A tryptophan, the only one in the binding site, sat in a loop of the target, ureidoglycolate hydrolase from a Bacillota bacterium. An 88-residue minibinder was placed against this site and mutated stepwise. All structures and effects on binding described here were computed, not measured.

Target sequence: MRVNPAEALGSLGKVYRMPGDIAGEVDAVKRAWAIGVFSGATGEDEVEVKIISVEDVEKTYEKLELHGSSPQIYAVLSGSVAVPAASELDDKVVEFYEVREGEAILVNAKVWHGGAVGIDVPAKVVVVLKKGTGEGDTKKMPLSSSVTFTKCGGGAIR

Starting binder: SITISIRGPAEYADPLRRVVSSVAAYLASRDGDDDDDGEVEVEMSREDDDDDDDDMVVARLRRRSRDPANFILVVMQLIRLLRRYFSS

Here is the predicted structure of the unmutated complex.
Amino acid sequence: MRVNPAEALGSLGKVYRMPGDIAGEVDAVKRAWAIGVFSGATGEDEVEVKIISVEDVEKTYEKLELHGSSPQIYAVLSGSVAVPAASELDDKVVEFYEVREGEAILVNAKVWHGGAVGIDVPAKVVVVLKKGTGEGDTKKMPLSSSVTFTKCGGGAIR
Amino acid sequence: SITISIRGPAEYADPLRRVVSSVAAYLASRDGDDDDDGEVEVEMSREDDDDDDDDMVVARLRRRSRDPANFILVVMQLIRLLRRYFSS
């Protein structure tokens, strides 16, 4: 089984603890989110915040997405999820990253990623994206082979 | 102005309305502005997107502030309140 800890995102993104519990982390989150999602916001931008429920069932990814100038935030309200991400559109380099309850990740712009899937239990997730960018700045492209996340087995199956 | 669109499953319309109202009140108290901004618009709409079959609720929050840090505060407060609601 291979689901990487969120901290293993490395150059693909960042991981945060959600605010409300630790003052120092609130300051760090403010800076990271301002740089990531809201960079260049001038009062004309719209931020999209989606509240989704994700199932903890097998999920097969035939395509991944990329945004040219907007990062994507996944904040986990309850449960835990795996998020696929890759530096290039190749099924062999897709990795899954665990985001636990009370955590959030920011996946950088220009990083291939997919929708979250629940680990062992259903999850509630908030996804944040700069709305104007998403509509004109999203590429959806097929992987060379599909990648599947399986319940309790975890990791990429090619 | 700054617009935040919040989408969620229709079954969460009431908690979403409460959270958005709390965020709007938070923003009003922080800026000290009168009532010509900070309006909260809750709109229930059906989402026919390829990704999701469920009915969705959309809430929109609009403020006159042009400060990017206010976006961050809004999103952070939203997430904090949503987490409390869904954790209980």

The binder's first strand paired with a target strand, its T3, S5 and R7 forming backbone hydrogen bonds along target V47, V49 and I51. Its second helix laid side chains from F71 to F86 across a largely hydrophobic target surface that included the tryptophan, W33, with M18, F38 and L77. Each step was made from, and compared with, the best design so far, called the parent sequence. All mutations were in the binder.

## Step 1: T3A/I6F/G8N

T3A/I6F/G8N was flagged for a predicted loss of affinity. In the parent's first strand, T3 had rested on target E46 and I6 on V49 and I51, while G8 grazed I51. The variant could not be placed reliably on the target and was discarded. Phenylalanine may have crowded the paired strands, but its effect was not isolated.

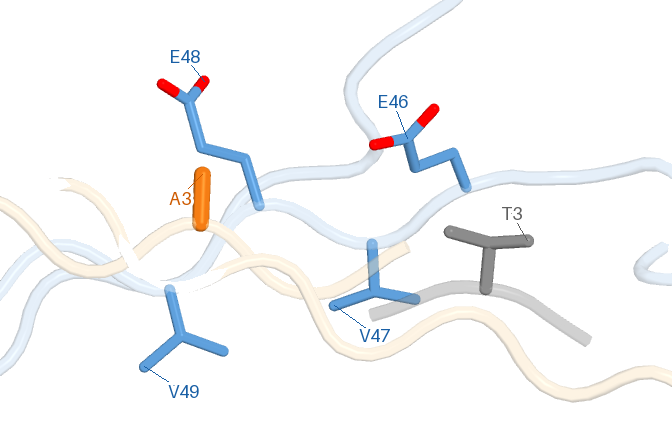
T3A is overlaid on the parent's pose, with the old side chain gray, the new one orange, and target E46, V47, E48 and V49 blue. Throughout, dashed lines are the polar contacts of just the one model drawn; some don't hold up in repeat predictions, and the text doesn't count them.

## Step 2: P9L

When P9L was introduced into the parent sequence, predicted binding declined. P9, at the end of the first strand, had only brushed target I51, and the variant had no dependable binding mode. So slight a contact did not explain the loss, though proline's rigid ring may have helped shape the backbone. Proline stayed.

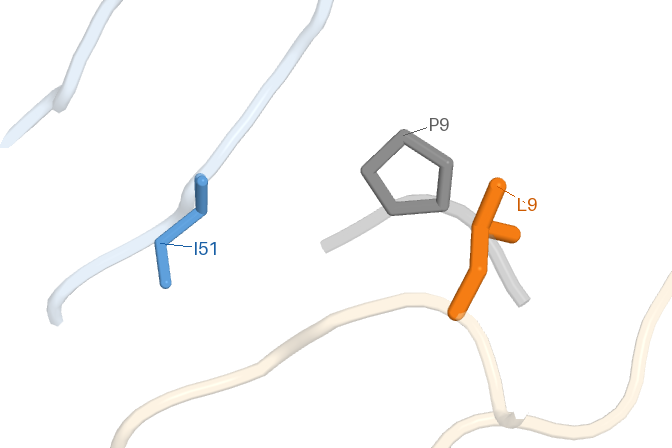
P9L is shown beside target I51.

## Step 3: D51K/S87N

The binder was altered by D51K/S87N, and its modelled grip loosened. Both positions lay in loops, where D51 had made no lasting target contact and S87 had skimmed target L77 and E101. The variant's placement was uncertain, and the old contacts offered no clear cause. Neither mutation was kept.

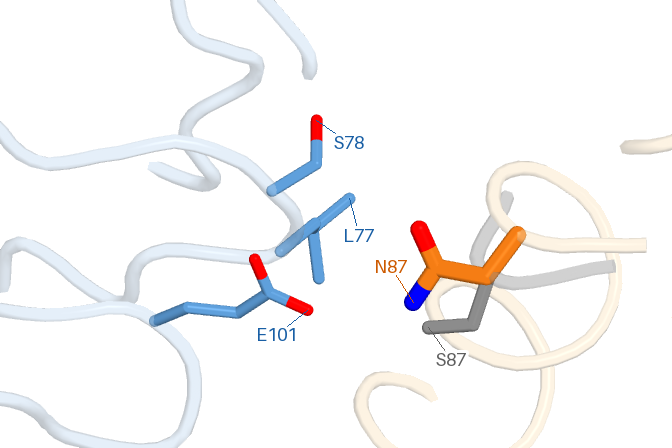
S87N is shown with target L77, S78 and E101.

## Step 4: S5N/G8R

Predicted binding strength for S5N/G8R was lower than for the parent sequence. Besides pairing through its backbone, S5 had hydrogen-bonded to target E46, while G8 lay close to I51. No convincing complex emerged, and the pair was dropped. Asparagine may have suited the strand poorly, or arginine may have lacked room where glycine had been.

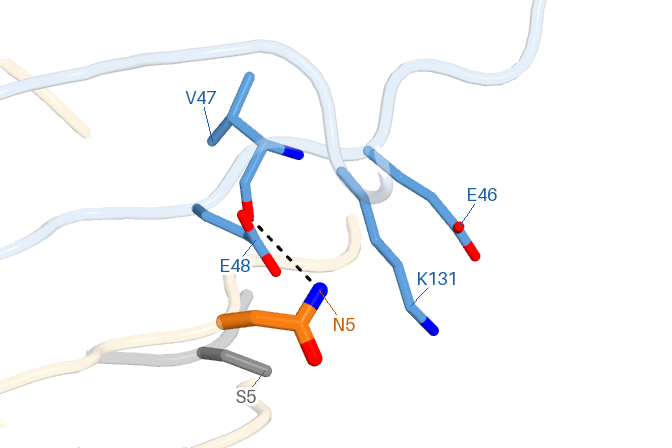
S5N appears with target E46, V47, E48 and K131.

## Step 5: L82I

Under L82I, computed binding was impaired. L82 had reached from the second helix to target I51 and L77, whereas the variant found no well-defined position. Isoleucine is similarly hydrophobic but branches nearer the backbone, which suggested that shape mattered here. Leucine was retained.

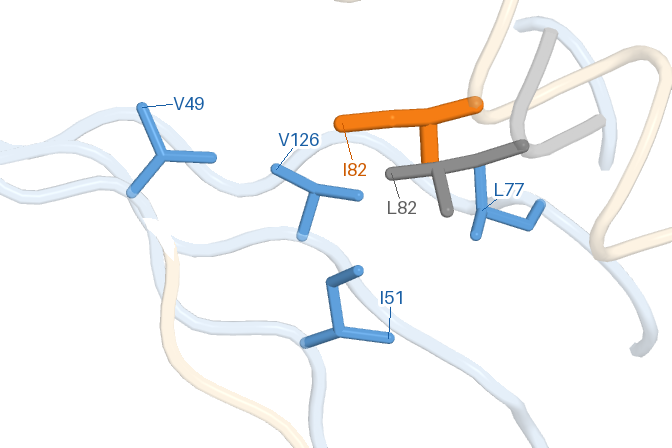
L82I is shown among target V49, I51, L77 and V126.

## Step 6: R7I

R7I was flagged for a predicted gain in affinity. R7 had formed a salt bridge with target E48 and lain against K50. Isoleucine instead packed against E48 and preserved the backbone bonds to V49 and I51. Its preference for strands, or the removal of a positive charge beside target K50, may have outweighed the lost salt bridge. This variant became the parent sequence.

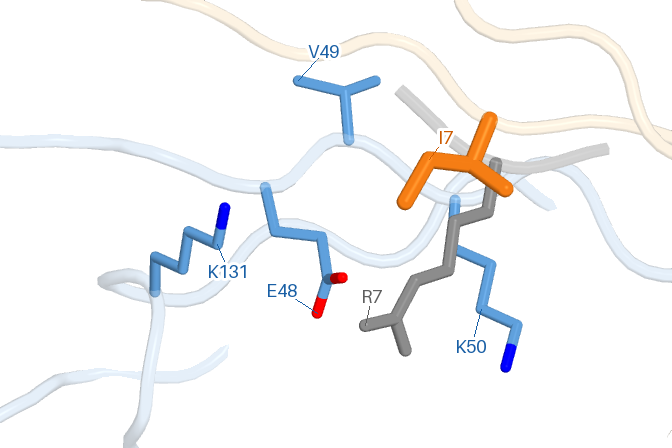
R7I is shown with target E48, V49, K50 and K131.

## Step 7: S5T/F86L

When S5T/F86L was introduced, predicted binding improved. T5 kept serine's backbone bonds to target V47 and V49. F86 had leaned on target L77 and K124, whereas L86 met I51 and made a backbone hydrogen bond to K124. Elsewhere, binder I6 gained contact with target I51, and binder I72 lost contact with K30.

Threonine may have steadied the strand, and leucine may have seated the end of the helix better, but their contributions could not be separated. Both were carried forward.

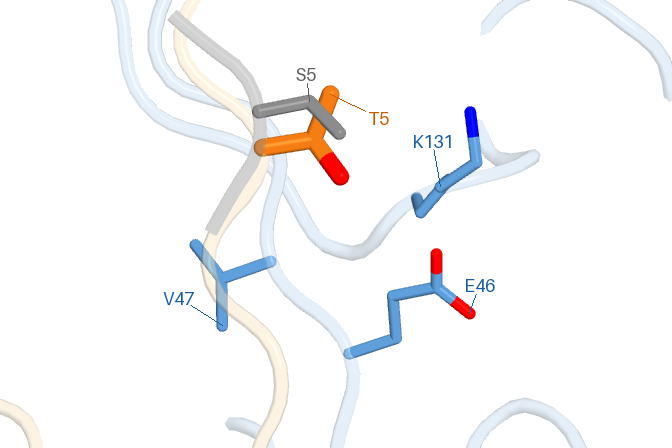
S5T appears beside target E46, V47 and K131.

## Step 8: I2Y/I79Q

The binder was altered by I2Y/I79Q, and its predicted grip loosened sharply. I2 had touched target D45, while I79 had nestled among M18, A75 and V126. The variant yielded no trustworthy complex and was rejected. A polar amide would find few hydrogen-bond partners among those nonpolar side chains, making I79Q a plausible cause, though it was not tested alone.

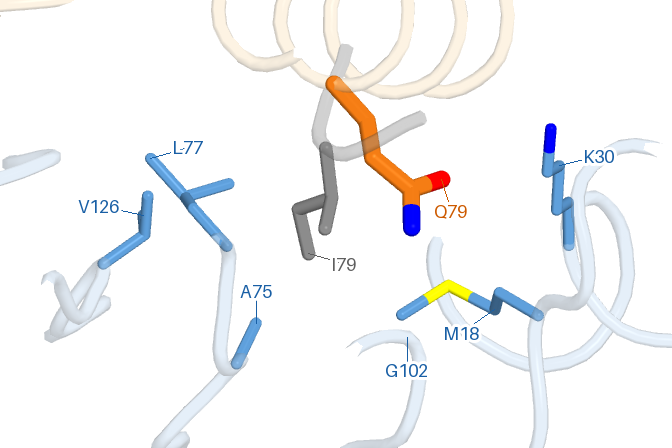
I79Q is shown with target residues including M18, A75, L77 and V126.

## Step 9: F71W

Computed binding strength for F71W seemed level with that of the parent sequence. Tryptophan lay against target F38 and V47, just as phenylalanine had. The larger ring apparently fitted without finding anything useful to add, and the parent went unchanged.

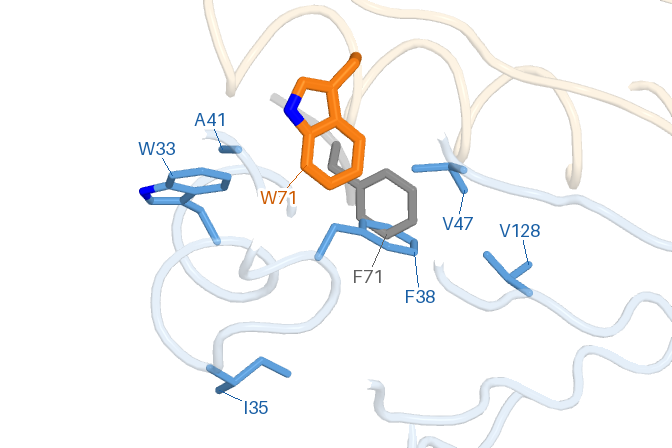
F71W is shown with target residues including W33, F38 and V47.

## Step 10: I4K/L73F

Under I4K/L73F, predicted binding was severely impaired. I4 had made only glancing contact with target V47 and V49, as had L73 with V26, and the variant's position was unresolved. These contacts did not account for so large a loss. A charge in the strand or a bulky ring on the helix might have disturbed local packing. Both mutations were set aside.

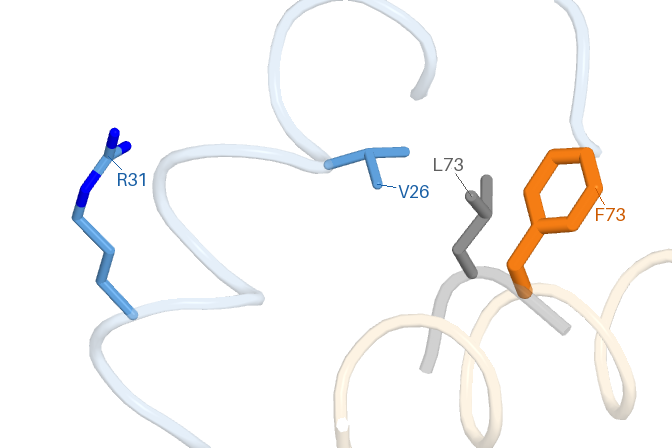
L73F appears with target V26 and R31.

## Step 11: S1A

S1A was flagged as making little difference to predicted affinity. S1 had lightly touched target E44 and D45, and A1 formed a backbone hydrogen bond with G43. Meanwhile, binder R80 lost its hydrogen bond to the backbone of target G20. The gain and loss may have offset each other, and serine remained.

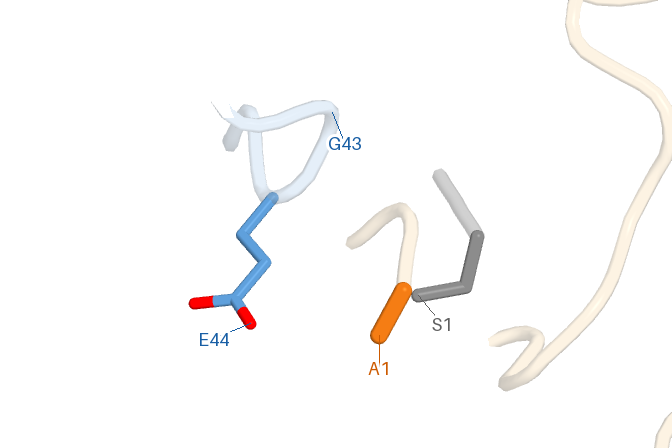
S1A is shown beside target G43 and E44.

## Step 12: I6Y/P9N/N70R

When I6Y/P9N/N70R was introduced, predicted binding declined steeply. I6 had sat against target V49 and I51, P9 had brushed I51, and N70 had lacked a stable target partner. No reliable arrangement was found, and the variant was discarded. Like the variants of steps 1 and 2, respectively, it placed a ring at position 6 and removed P9, so either change may have contributed, as may the new arginine.

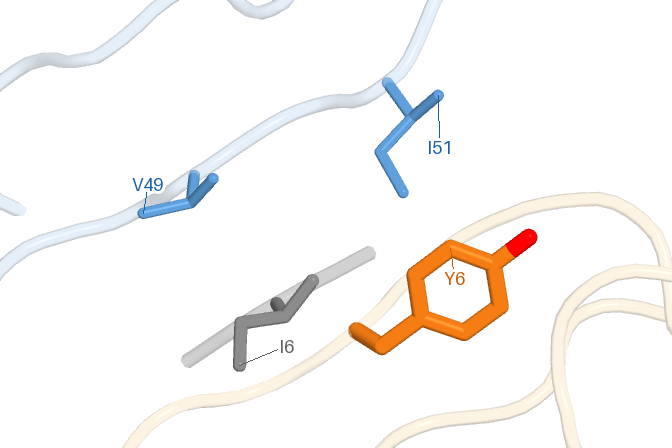
I6Y is overlaid on the parent's pose beside target V49 and I51.

## Step 13: D33R/N70L

The binder was altered by D33R/N70L, and its modelled grip stayed much as it was. Neither binder position, 33 in a loop or 70 in the second helix, engaged the target consistently before or after. Hydrogen bonds from binder R80 to target G20 and binder L86 to target K124 disappeared, suggesting that neither was essential. The mutations were not adopted.

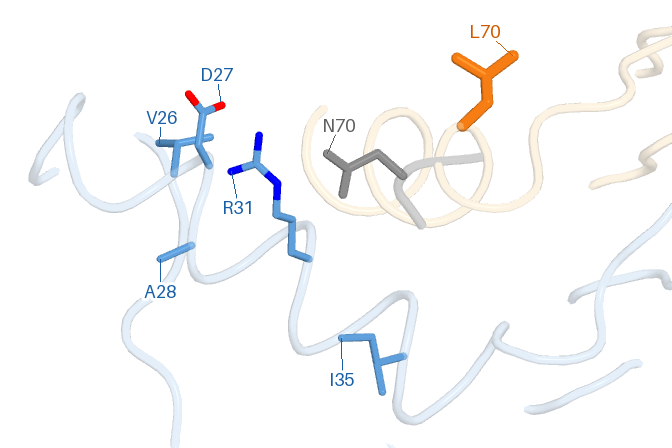
N70L is shown with target V26, D27, A28, R31 and I35.

## Step 14: R83K

Predicted binding strength for R83K was about level with that of the parent sequence. R83 had lain on target L77 and formed a salt bridge with E101. Lysine gave up the bridge but touched L77 and G102, and binder L86 also gained contact with L77. Packing may therefore have mattered at least as much here as charge pairing. The parent kept arginine.

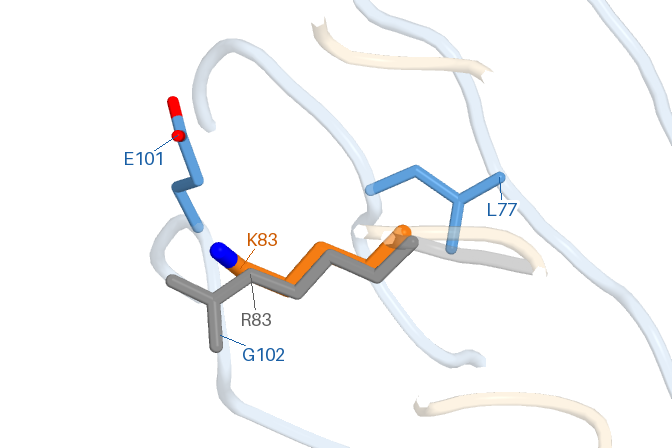
R83K appears with target L77, E101 and G102.

## Step 15: I6L/F71H/L82K

Under I6L/F71H/L82K, computed binding was greatly impaired. All three positions had made hydrophobic contacts: I6 with target V49 and I51, F71 with F38 and V47, and L82 with I51 and L77. The variant could not be positioned with confidence and was dropped. Burying lysine where even isoleucine had been unfavorable was probably costly, although the other mutations could have shared the blame.

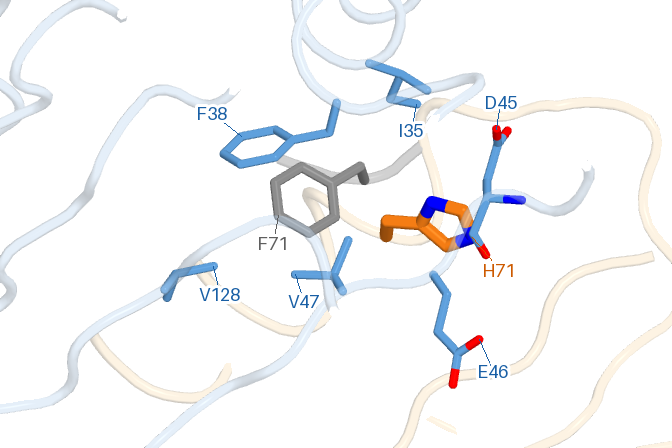
F71H is overlaid on the parent's pose among target residues including F38, V47 and V128.

## Step 16: I72D

I72D was flagged for a predicted gain in affinity. I72, near the start of the second helix, had rested on target A34. Aspartate settled against G36 and V37 in the same target loop and hydrogen-bonded to the backbone of V37 and F38. Binder F71 also gained contacts with target D45 and E46, and binder V75 with V128.

A loop can expose backbone NH groups even when its side chains are hydrophobic. A carboxylate can accept hydrogen bonds from them, as isoleucine's side chain cannot, which probably explained the gain. I72D entered the parent sequence.

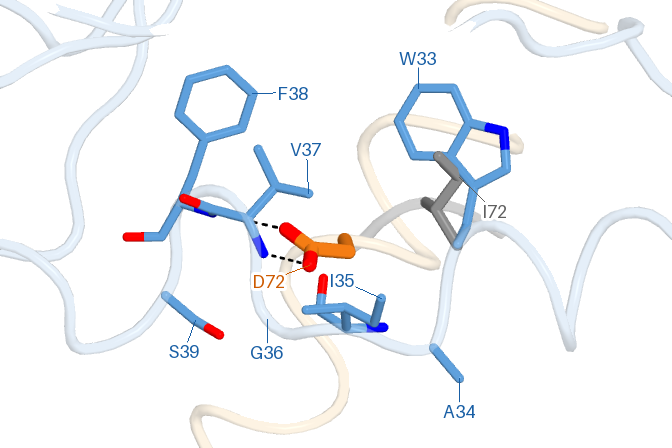
I72D is shown beside the target loop from W33 to S39.

## Step 17: I2Y/F71V/R83F

When I2Y/F71V/R83F was introduced, predicted binding improved. Y2 lay against target D45, which I2 had by then only grazed. V71 kept contact with target F38 and S39 but gave up D45, E46 and V47. F83 retained arginine's contacts with target L77 and G102 and added M18. Elsewhere, binder D72 gained a hydrogen bond to target S39, and both D72 and V75 gained packing against F38. Packing was lost between binder T3, I6 and V75 and target E46, I51 and V128, respectively.

Phenylalanine may have covered the nonpolar patch more fully, while the smaller valine may have let the helix approach the loop, but no mutation could be credited alone. The presence of Y2 also strengthened the case against I79Q in step 8. All three were kept.

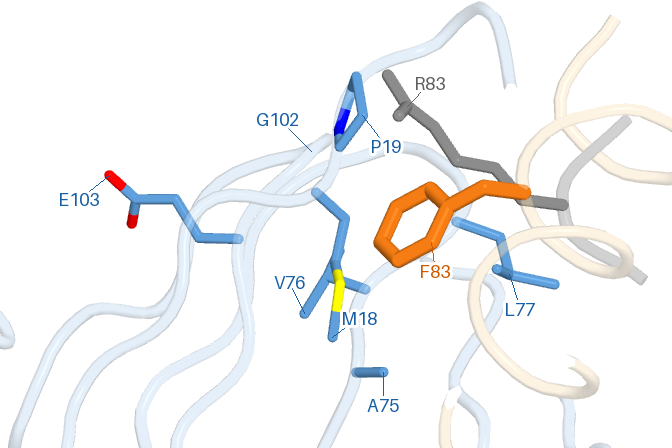
R83F is shown with target residues including M18, L77 and G102.

## The resulting design

The step 17 variant was the best overall. It carried I2Y/S5T/R7I/F71V/I72D/R83F/F86L and was predicted to bind far better than the starting design.

Final binder: SYTITIIGPAEYADPLRRVVSSVAAYLASRDGDDDDDGEVEVEMSREDDDDDDDDMVVARLRRRSRDPANVDLVVMQLIRLLFRYLSS

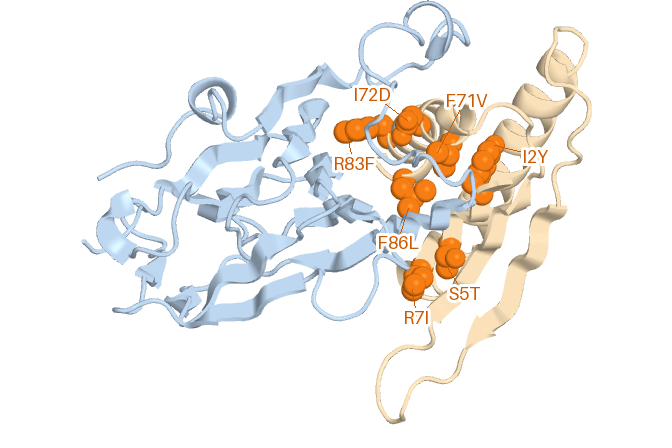
The whole final complex is shown with the target pale blue, the binder pale orange, and side chains that differ from the start as orange spheres.

The predictions favored a binder strand paired through positions 3, 5 and 7 with the target backbone from D45 to I51. Threonine and isoleucine, both β-branched, suited this strand, even at the cost of a salt bridge. Near the start of the second helix, the predictions favored aspartate at binder position 72, hydrogen-bonded to the target loop from G36 to S39. Beside it, position 71 accepted nonpolar side chains from valine to tryptophan.

Further along the helix, the favored face was hydrophobic: binder V75 against target F38 and V47, M76 against W33, I79 against M18 and V128, L82 against V126, F83 against M18 and L77, and L86 against I51 and L77. Single mutations argued for keeping binder P9 and L82. Combined mutations argued, less certainly, for avoiding aromatic rings at position 6, replacements for G8, the I4K/L73F pair, and polar or charged side chains at positions 79 and 82.